# Point mutations in a nanobody designed against a bacterial phosphatase domain

The target was a phosphotyrosine protein phosphatase I domain-containing protein from a Syntrophobacteraceae bacterium.

Target sequence: MDEVQRKILFVCYGNACRSIMAEALARHYLGSSIQAASAGIAPLGHIPENTLLVLEELEVPSMGLHSKSIDAVPLDRFDCIINLSDMPLQAFIPRRFHDKVVDCHIQDPFGGSLDTYRKTRDLIEQVITNKLSGW

Starting nanobody sequence: EVQLVESGGGLVQAGGSLRLSCAASGSVDDIDIMRWYRQAPGKQRELVASISDYGIIYYVDSVKGRFTISRDNAENTLYLQMNSLKPEDTAVYYCWDLIDDPYLKTYWGQGTQVTVSS

Co-folded model of the target and the binder:
């Protein structure tokens, strides 16, 4: 009997770069063992082309991804909330969810070159495959 | 069921100060997160600051060192002390509350205008 899939929420500031990449990469590499979603503190409202391009370079699907607010996410459904930002996520979500938060700061590529986005993608891929594979 | 009313906005010269307040009324049990947002003409509404019920605070970079968020949990009132105001701070300021109930309901105020003249 397979275990119930862990539900993981990735959070960054804009839900346009880092957490979008993390959702896509986690779904791609770990989709048999986790359900991934993402959200932002101050959502950009769209996904920059560079975010999609760097996922496409690795043939990682991006269908169904969208930029959305953490305030629109049913936090009680998640087992773990991974904070990819340098912000104190505890300032933004109710106290009863604070035990679910794992901080894993990754530098924001927004406004940078395509190569900056590639470096961000590669770092997130390492986090996904090396640190989360045993979740 | 929760109503939020901002006050304290107005016209002020650059370098001046204003103190905004946001009073919550109605079913105010379990207000957890409180925030200030602002919206300048023709721009998207943006986060200014957020505060948890036990005092964990975040400020956006553009206001750090000039603005101070605080709250009075006994009176369910949110404050924003705005010092060293700049023309780019001109906006409608909105308070926002999140209720920690099974539905995680959120509420917006109607806004208060802040105008900073140069």
């Amino acid at each position: 009997m397979d275990e119930v899939q862990r539900k993981i929420l990735f959070v960054c500031y804009g839900n346009a770069c880092r957490s979008i990449m993390a959702e896509a990469l986690a779904r791609h590499y770990l989709g048999s063992s986790i359900q991934a979603a993402s959200a932002g503190i101050a959502p950009l409202g769209h996904i920059p082309e560079n975010t999609l391009l760097v996922l496409e370079e690795l043939e990682v699907p991006s269908m169904g991804l969208h930029s959305k607010s953490i305030d629109a996410v049913p936090l009680d459904r998640f087992d773990c909330i991974i904070n990819l930002s340098d912000m104190p996520l505890q300032a933004f979500i109710p106290r009863r969810f604070h035990d679910k938060v794992v901080d894993c700061h990754i530098q924001d590529p927004f406004g940078g070159s395509l190569d900056t986005y590639r470096k961000t993608r590669d770092l997130i891929e390492q986090v996904i495959t090396n640190k989360l594979s045993g979740w | 069921e929760v109503q939020l009313v901002e006050s304290g906005g107005g016209l002020v010269q650059a370098g001046g100060s204003l103190r905004l307040s946001c009073a919550a009324s109605g079913s105010v049990d379990d207000i957890d997160i409180m925030r200030w947002y602002r919206q300048a003409p023709g721009k998207q509404r943006e986060l200014v600051a957020s505060i948890s019920d036990y005092g964990i605070i975040y400020y956006v970079d553009s206001v750090k060192g000039r603005f101070t968020i605080s709250r009075d949990n006994a009176e369910n009132t949110l404050y924003l002390q705005m010092n060293s105001l700049k023309p780019e701070d001109t906006a409608v300021y909105y308070c926002w509350d999140l209720i920690d109930d099974p539905y995680l309901k959120t509420y917006w105020g109607q806004g208060t205008q802040v105008t900073v003249s140069s």

Residues are numbered sequentially along each chain, not by an antibody scheme. All structures, and the effect attributed to each mutation, were computed rather than measured.

The site on the target centered on helical Gln90, Ala91 and Phe92, flanked by the loop residues Met87, Pro88, Ile93 and Pro94. Beside this largely nonpolar patch lay helical Arg95, Arg96 and His98, while Asp71 supplied a negative charge.

In the starting nanobody, Ile33, Leu47, Ser50 and Tyr58 gathered around target Phe92. Nanobody Arg35 formed a salt bridge with target Asp71 and a hydrogen bond to the Phe92 backbone, and nanobody Asp53 and Asp100 paired with target Arg95 and Arg96, respectively. Each trial made one nanobody mutation in the working design, the best sequence up to that point, and was compared with it.

## Trial 1: p.Asp101Glu

Asp101, in CDR3, made a backbone hydrogen bond to target Arg96. Lengthening it to glutamate increased predicted affinity, and the mutation entered the working design. Glu101 had no persistent contact with the target, and nanobody Asp100 stopped packing against target Pro94. The contacts did not explain the gain.

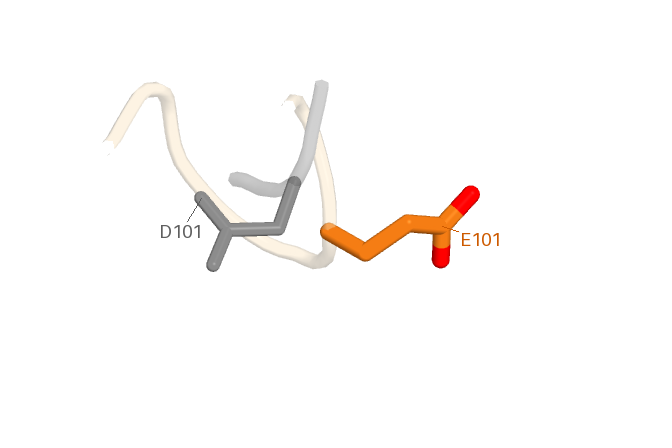
Close-up of p.Asp101Glu, with no target residue near enough to draw; throughout the close-ups, the old side chain is gray, the new one orange and target residues blue. Only one of the repeated predictions is pictured each time, with dashes for its possible hydrogen bonds; a bond that most other predictions lack is treated as absent in the text.

## Trial 2: p.Asp32Glu

The same substitution was made at CDR1 Asp32, which lay against target Pro94. Predicted affinity was much lower. Glu32 kept that contact and added a hydrogen bond to the backbone of target Arg95, while nanobody Ile33 also reached Pro94. These additions did not account for the loss, although the position may have little tolerance for a longer side chain.

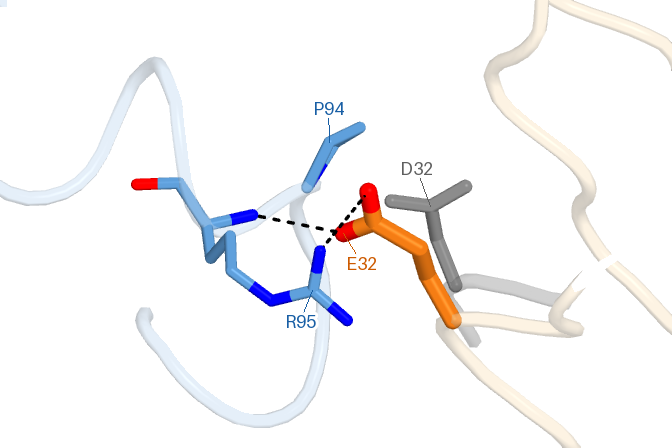
The p.Asp32Glu site with target Pro94 and Arg95.

## Trial 3: p.Asp100Trp

CDR3 Asp100 packed against target Arg96 and formed a salt bridge with it. Tryptophan in its place gave a large predicted loss, and the complex could not be modelled with confidence. Exchanging a small anion for a bulky neutral ring probably deprived the arginine of an important partner.

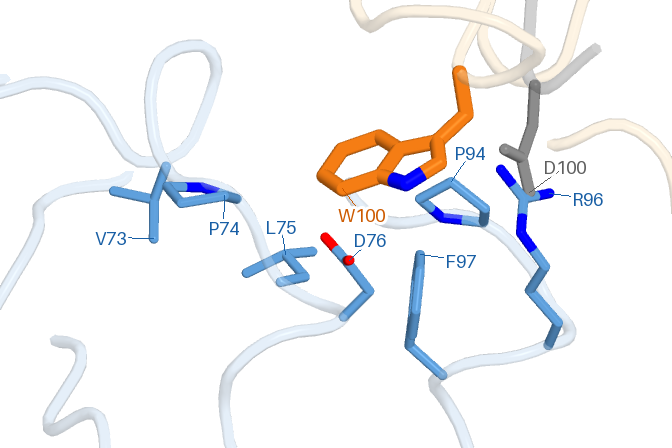
The p.Asp100Trp site with nearby target residues, including Leu75, Pro94, Arg96 and Phe97.

## Trial 4: p.Ile51Trp

Ile51, in CDR2, only grazed target Ala91. With tryptophan here, predicted binding was sharply reduced, and no reliable binding mode emerged. This position usually faces into the nanobody fold, so a large ring may have disturbed the support for CDR2.

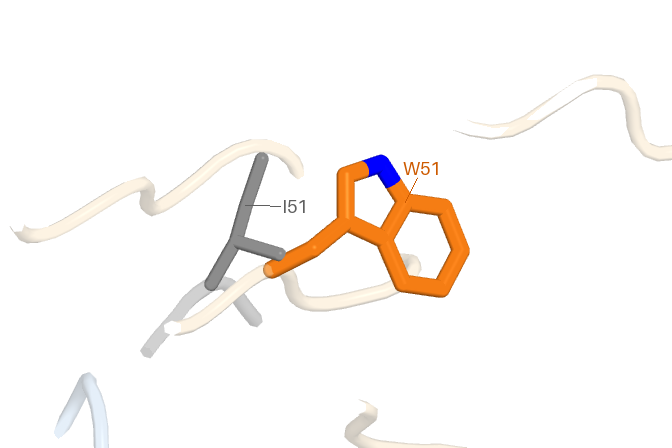
Close-up of p.Ile51Trp, with no target residue within drawing range.

## Trial 5: p.Leu98Tyr

CDR3 Leu98, which rested on target Pro94, was changed to tyrosine. Predicted affinity decreased steeply. Tyr98 still touched Pro94 and gained no other partner, so the contacts offered no clear cause. A rigid, polar-tipped ring may simply have fitted this spot less well than a compact aliphatic group.

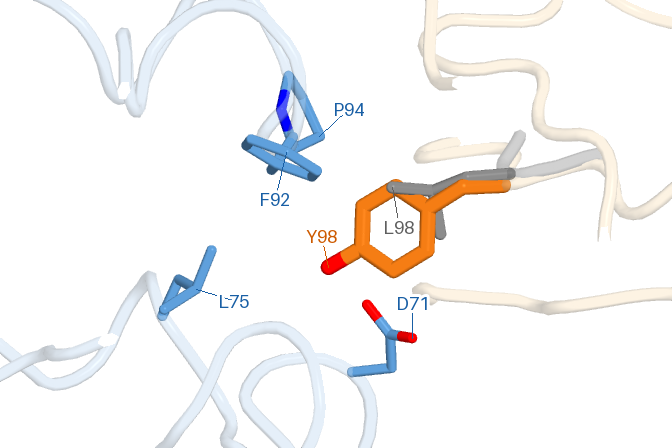
The p.Leu98Tyr site with target Asp71, Leu75, Phe92 and Pro94.

## Trial 6: p.Tyr54Trp

CDR2 Tyr54 lay along target Arg95 and hydrogen-bonded to it. Replacing it with tryptophan was expected to hurt binding considerably. Trp54 spread across target Ile93, Pro94, Arg95 and His98 but lacked the hydrogen bond. Broader packing apparently could not substitute for a polar interaction with the arginine.

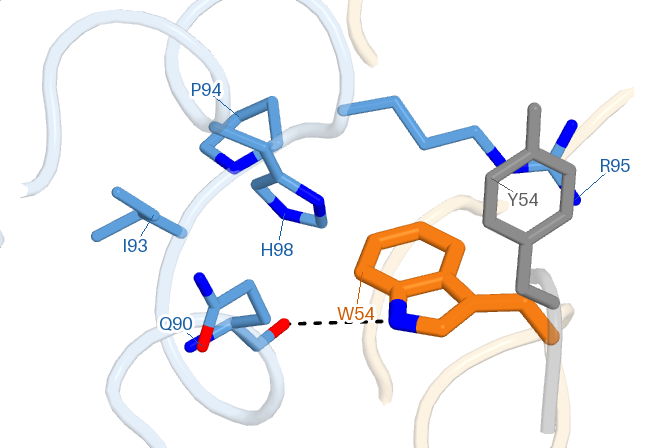
The p.Tyr54Trp site with target Gln90, Ile93, Pro94, Arg95 and His98.

## Trial 7: p.Ile56Leu

CDR2 Ile56 covered target Pro88, Gln90 and Ala91. Its isomer leucine gave far lower predicted affinity and left the placement of the nanobody uncertain. Because size and hydrophobicity were essentially conserved, the result suggested sensitivity to how the side chain lay on this surface.

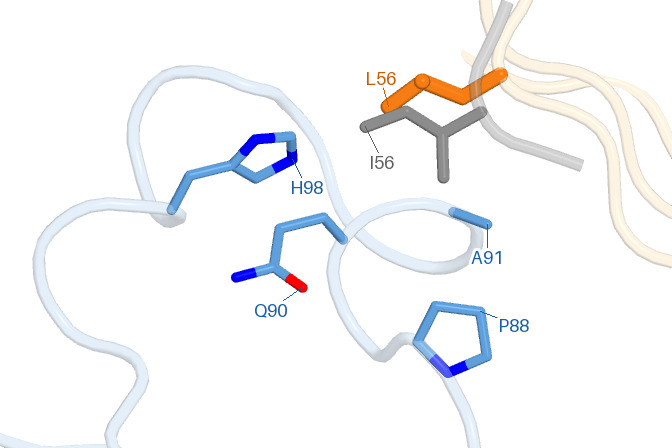
The p.Ile56Leu site with target Pro88, Gln90, Ala91 and His98.

## Trial 8: p.Ser50Val

CDR2 Ser50 hydrogen-bonded to the backbone of target Ala91 and touched Phe92. Valine reduced predicted binding. Val50 packed against both residues but had no hydroxyl for the hydrogen bond. Target Pro94 also gained contact with nanobody Leu104 and lost it with Asp32. A small polar group probably suited this close approach to the target backbone better than a nonpolar one.

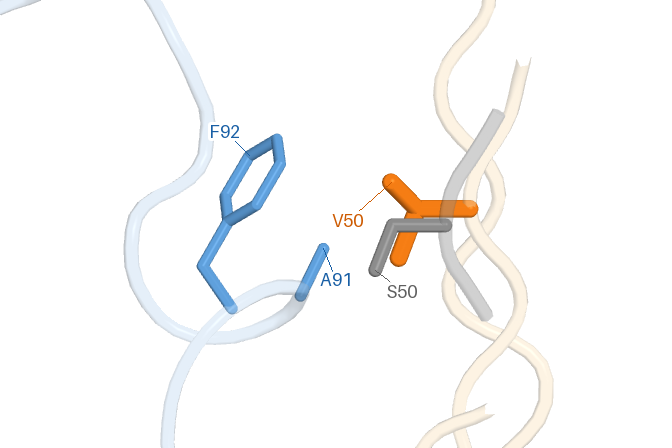
The p.Ser50Val site with target Ala91 and Phe92.

## Trial 9: p.Asp32Tyr

Asp32, the CDR1 residue against target Pro94, was next changed to tyrosine. A large predicted loss followed, with no dependable model of the complex. Together with the glutamate result, this suggested that a short side chain mattered here and that negative charge alone was insufficient.

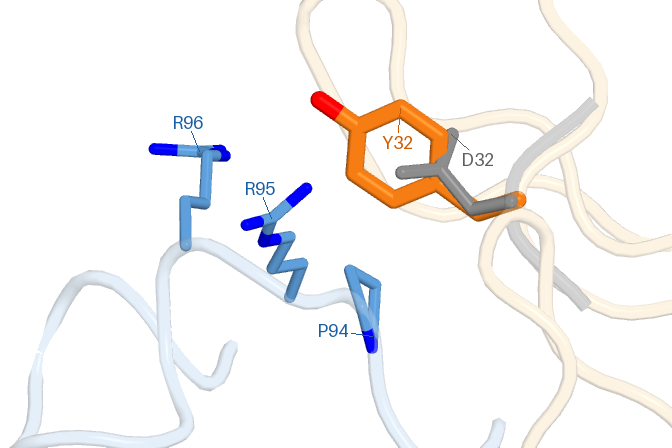
The p.Asp32Tyr site with target Pro94, Arg95 and Arg96.

## Trial 10: p.Ile56Gly

Glycine removed the side chain with which Ile56 met target Pro88, Gln90 and Ala91. Predicted affinity fell markedly, and the bound arrangement was poorly defined. The mutation probably left this patch uncovered and may also have made CDR2 more flexible.

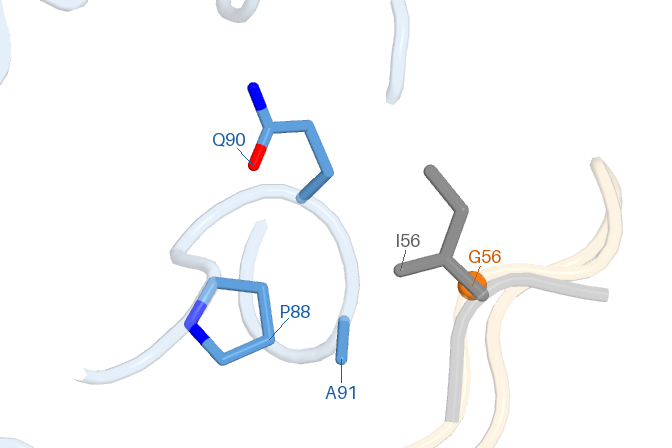
The p.Ile56Gly site with target Pro88, Gln90 and Ala91.

## Trial 11: p.Ile56Trp

Tryptophan was then placed at position 56, where isoleucine contacted target Pro88, Gln90 and Ala91. Predicted binding was essentially unchanged, and the working design kept isoleucine. Trp56 met the same target residues, although nanobody Asp53 lost its salt bridge to target Arg95. The position evidently had room for a large ring. Covering the patch seemed to matter, but the contacts did not show why tryptophan was tolerated when leucine was not.

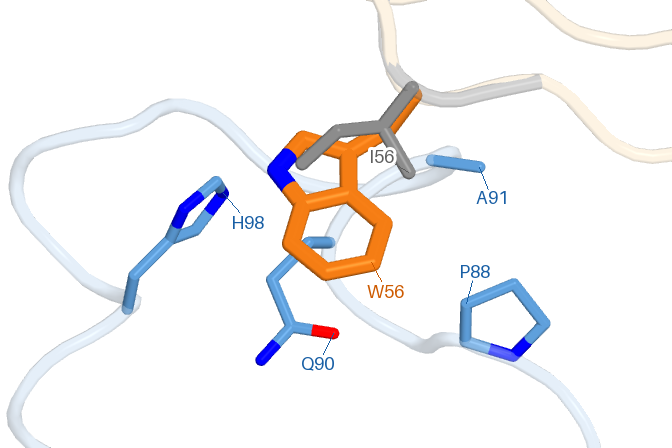
The p.Ile56Trp site with target Pro88, Gln90, Ala91 and His98.

## Trial 12: p.Ile51Phe

Ile51, in marginal contact with target Ala91, was replaced by phenylalanine. Predicted affinity was much lower, and the nanobody could not be positioned reliably. Both aromatics tried here thus behaved alike, consistent with crowding inside the nanobody.

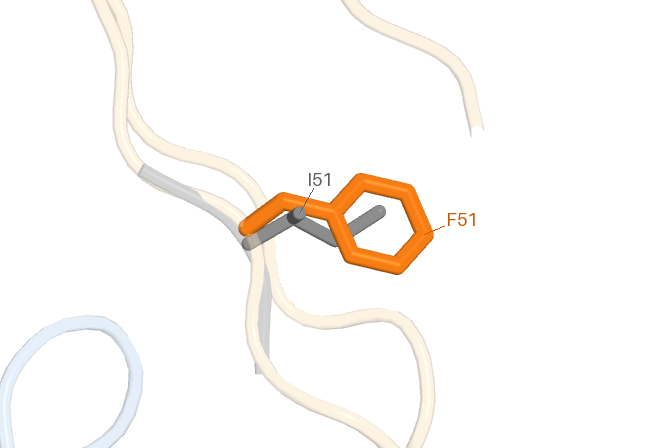
Close-up of p.Ile51Phe, with no target residue close enough to show.

## Trial 13: p.Asp100Tyr

Tyrosine replaced Asp100, which packed against and ion-paired with target Arg96. The mutation was expected to hurt binding badly. Tyr100 instead met target Pro94 and Phe97 and hydrogen-bonded to the backbone of Leu75. Nanobody Glu101 took over the salt bridge to Arg96, and Leu104 reached target Ala72. However, nanobody Asp53 lost its bridge to target Arg95, and Leu98 left Pro94. A neighboring acid apparently could not compensate for the loss of Asp100 and the accompanying rearrangement.

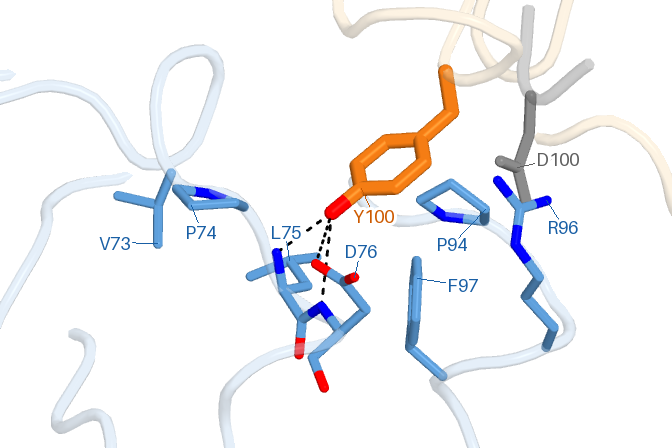
The p.Asp100Tyr site with nearby target residues, including Leu75, Pro94, Arg96 and Phe97.

## Trial 14: p.Ser50Phe

Ser50, which bonded to the backbone of target Ala91 and lay beside Phe92, was changed to phenylalanine. Predicted binding was greatly reduced, and no trustworthy pose was found. Like valine, phenylalanine lacked the hydroxyl, and its greater bulk probably made the fit worse still.

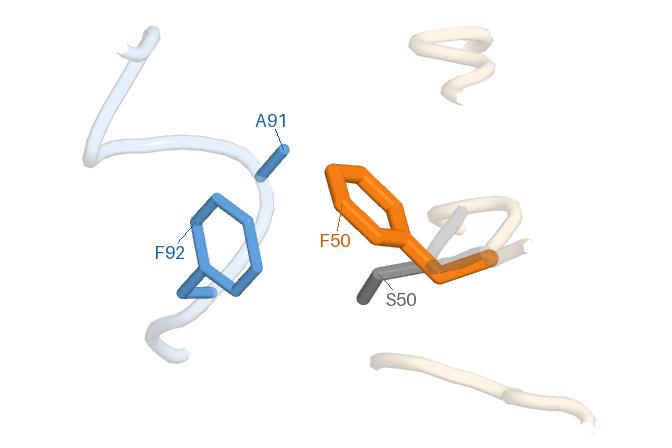
The p.Ser50Phe site with target Ala91 and Phe92.

## Trial 15: p.Tyr58Pro

CDR2 Tyr58 packed against target Met87 and Phe92. Proline at this position caused a large decrease in predicted affinity. Pro58 made no lasting target contact, and the interface shifted. Nanobody Asp30 formed a salt bridge with target Arg95, and Asp32 moved from Pro94 to that arginine. Nanobody Tyr54 lost its hydrogen bond to Arg95, and Ile56 lost contact with target Gln90. Proline has a constrained backbone and no amide hydrogen, so it may have distorted the strand leaving CDR2.

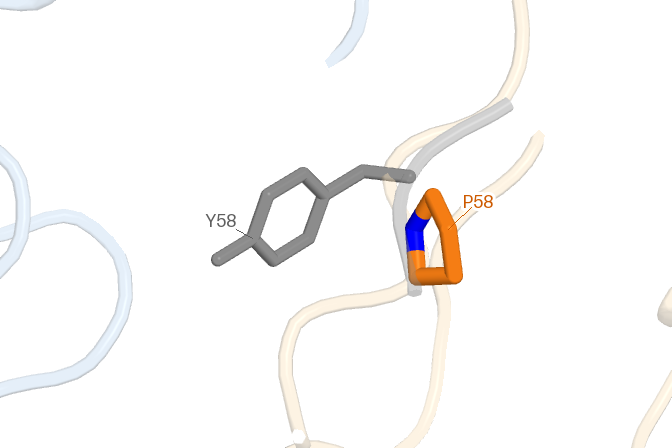
Close-up of p.Tyr58Pro, with the old binder laid onto the new pose and no target residue near enough to draw.

## Trial 16: p.Tyr54Glu

Tyr54, which packed against and hydrogen-bonded to target Arg95, was changed to glutamate. Predicted affinity was higher, and Glu54 joined Glu101 in the working design. The new residue kept the packing and formed a salt bridge with Arg95, which also paired with nanobody Asp53. Set against the tryptophan result, this suggested that the arginine was better served by a complementary charge than by more aromatic surface.

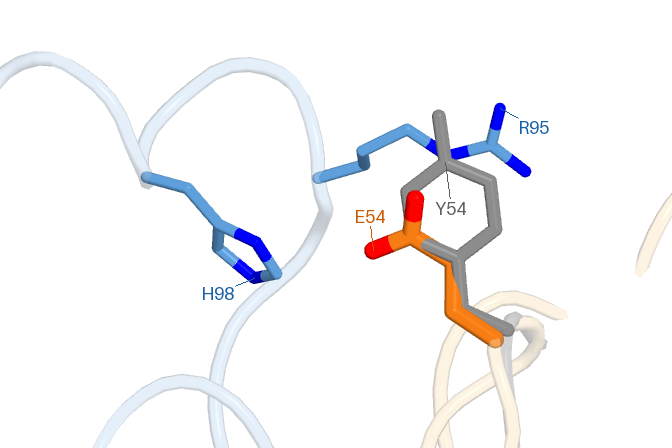
The p.Tyr54Glu site with target Arg95 and His98.

## Trial 17: p.Asp100Tyr with Glu54 present

Tyrosine was tried again in the updated working design, where Asp100 still packed against target Arg96 and formed a salt bridge with it. The result was a large predicted loss. Tyr100 lay on target Pro94 and Phe97 and hydrogen-bonded to the backbones of Val73 and Leu75.

Elsewhere, nanobody Ser52 reached target Ala91, and Glu54 hydrogen-bonded to target His98. Nanobody Tyr58 gained target Pro88 and lost Tyr13, while Ile56 left Pro88. The bridge from nanobody Asp53 to target Arg95 was again absent. The similar outcome in both backgrounds supported a preference for a small acid at position 100.

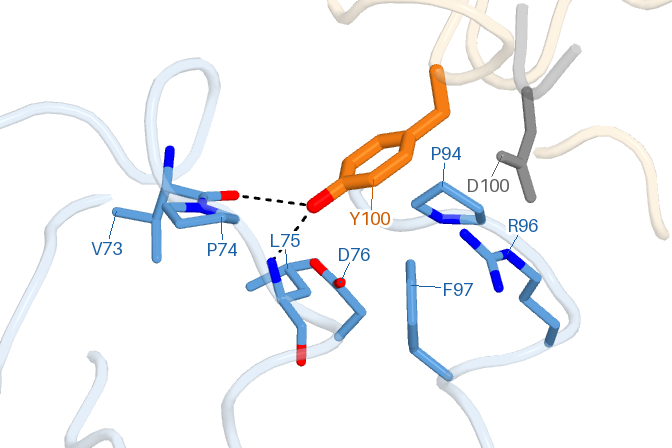
The p.Asp100Tyr site in this trial, with target residues including Val73, Leu75, Pro94, Arg96 and Phe97.

## Trial 18: p.Tyr58Ala

In the working design, Tyr58 now contacted target Tyr13, Met87 and Phe92. Trimming it to alanine improved predicted binding, and the mutation was kept. Ala58 packed against target Pro88 and Phe92, while nanobody Leu104 lost contact with target Phe97. The smaller residue may have let CDR2 settle more comfortably against the target. The ring was evidently dispensable, which made backbone distortion the likelier reason for the loss with proline.

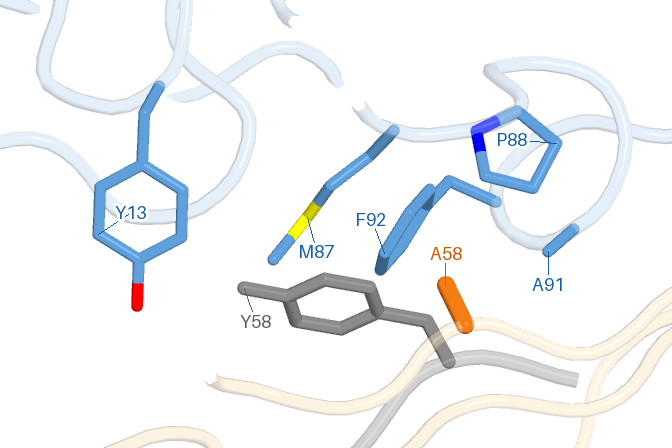
The p.Tyr58Ala site with target Tyr13, Met87, Pro88, Ala91 and Phe92.

## The resulting design

The best design carried p.Tyr54Glu, p.Tyr58Ala and p.Asp101Glu. Its predicted affinity was far higher than that of the starting nanobody, and its interface was modelled with confidence.

Final sequence: EVQLVESGGGLVQAGGSLRLSCAASGSVDDIDIMRWYRQAPGKQRELVASISDEGIIAYVDSVKGRFTISRDNAENTLYLQMNSLKPEDTAVYYCWDLIDEPYLKTYWGQGTQVTVSS

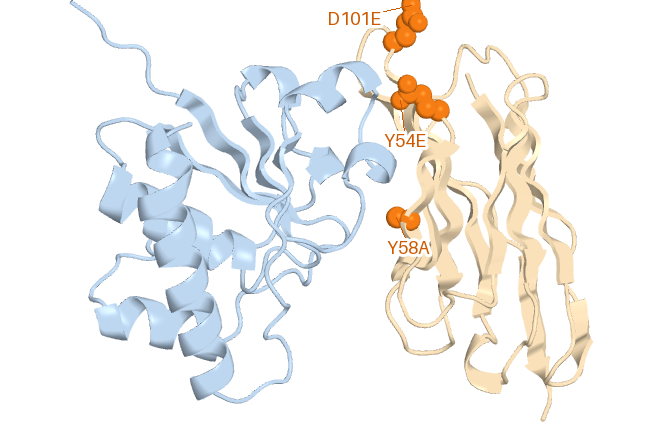
The whole final complex, with the target pale blue, the nanobody pale orange and the side chains that differ from the start as orange spheres.

## What the predictions favored at this site

The predictions favored acidic partners for the target's arginines: nanobody Asp53 and Glu54 for Arg95, and Asp100 for Arg96. Glutamate was also preferred to aspartate at position 101, for no evident structural reason.

Around target Ala91 and Phe92, they favored small nanobody residues, with serine at 50 to bond to the backbone and alanine at 58. Nanobody Ile56 covered target Pro88, Gln90 and Ala91, and only tryptophan matched it among the replacements tried. Against target Pro94, the short Asp32 and aliphatic Leu98 were preferred. Nanobody Ile33, Arg35 and Leu47 engaged target Phe92, and Arg35 and Trp96 met target Asp71, but these positions were never varied, so their importance remained untested.

The changes to avoid were aromatic substitutions at nanobody positions 32, 50, 51, 98 and 100, glutamate at 32, valine at 50, tryptophan at 54, leucine or glycine at 56, and proline at 58. No mutation to an aromatic residue improved predicted binding, even when it added contacts. Overall, the predictions favored compact packing on the nonpolar patch and negative charge along its basic edge.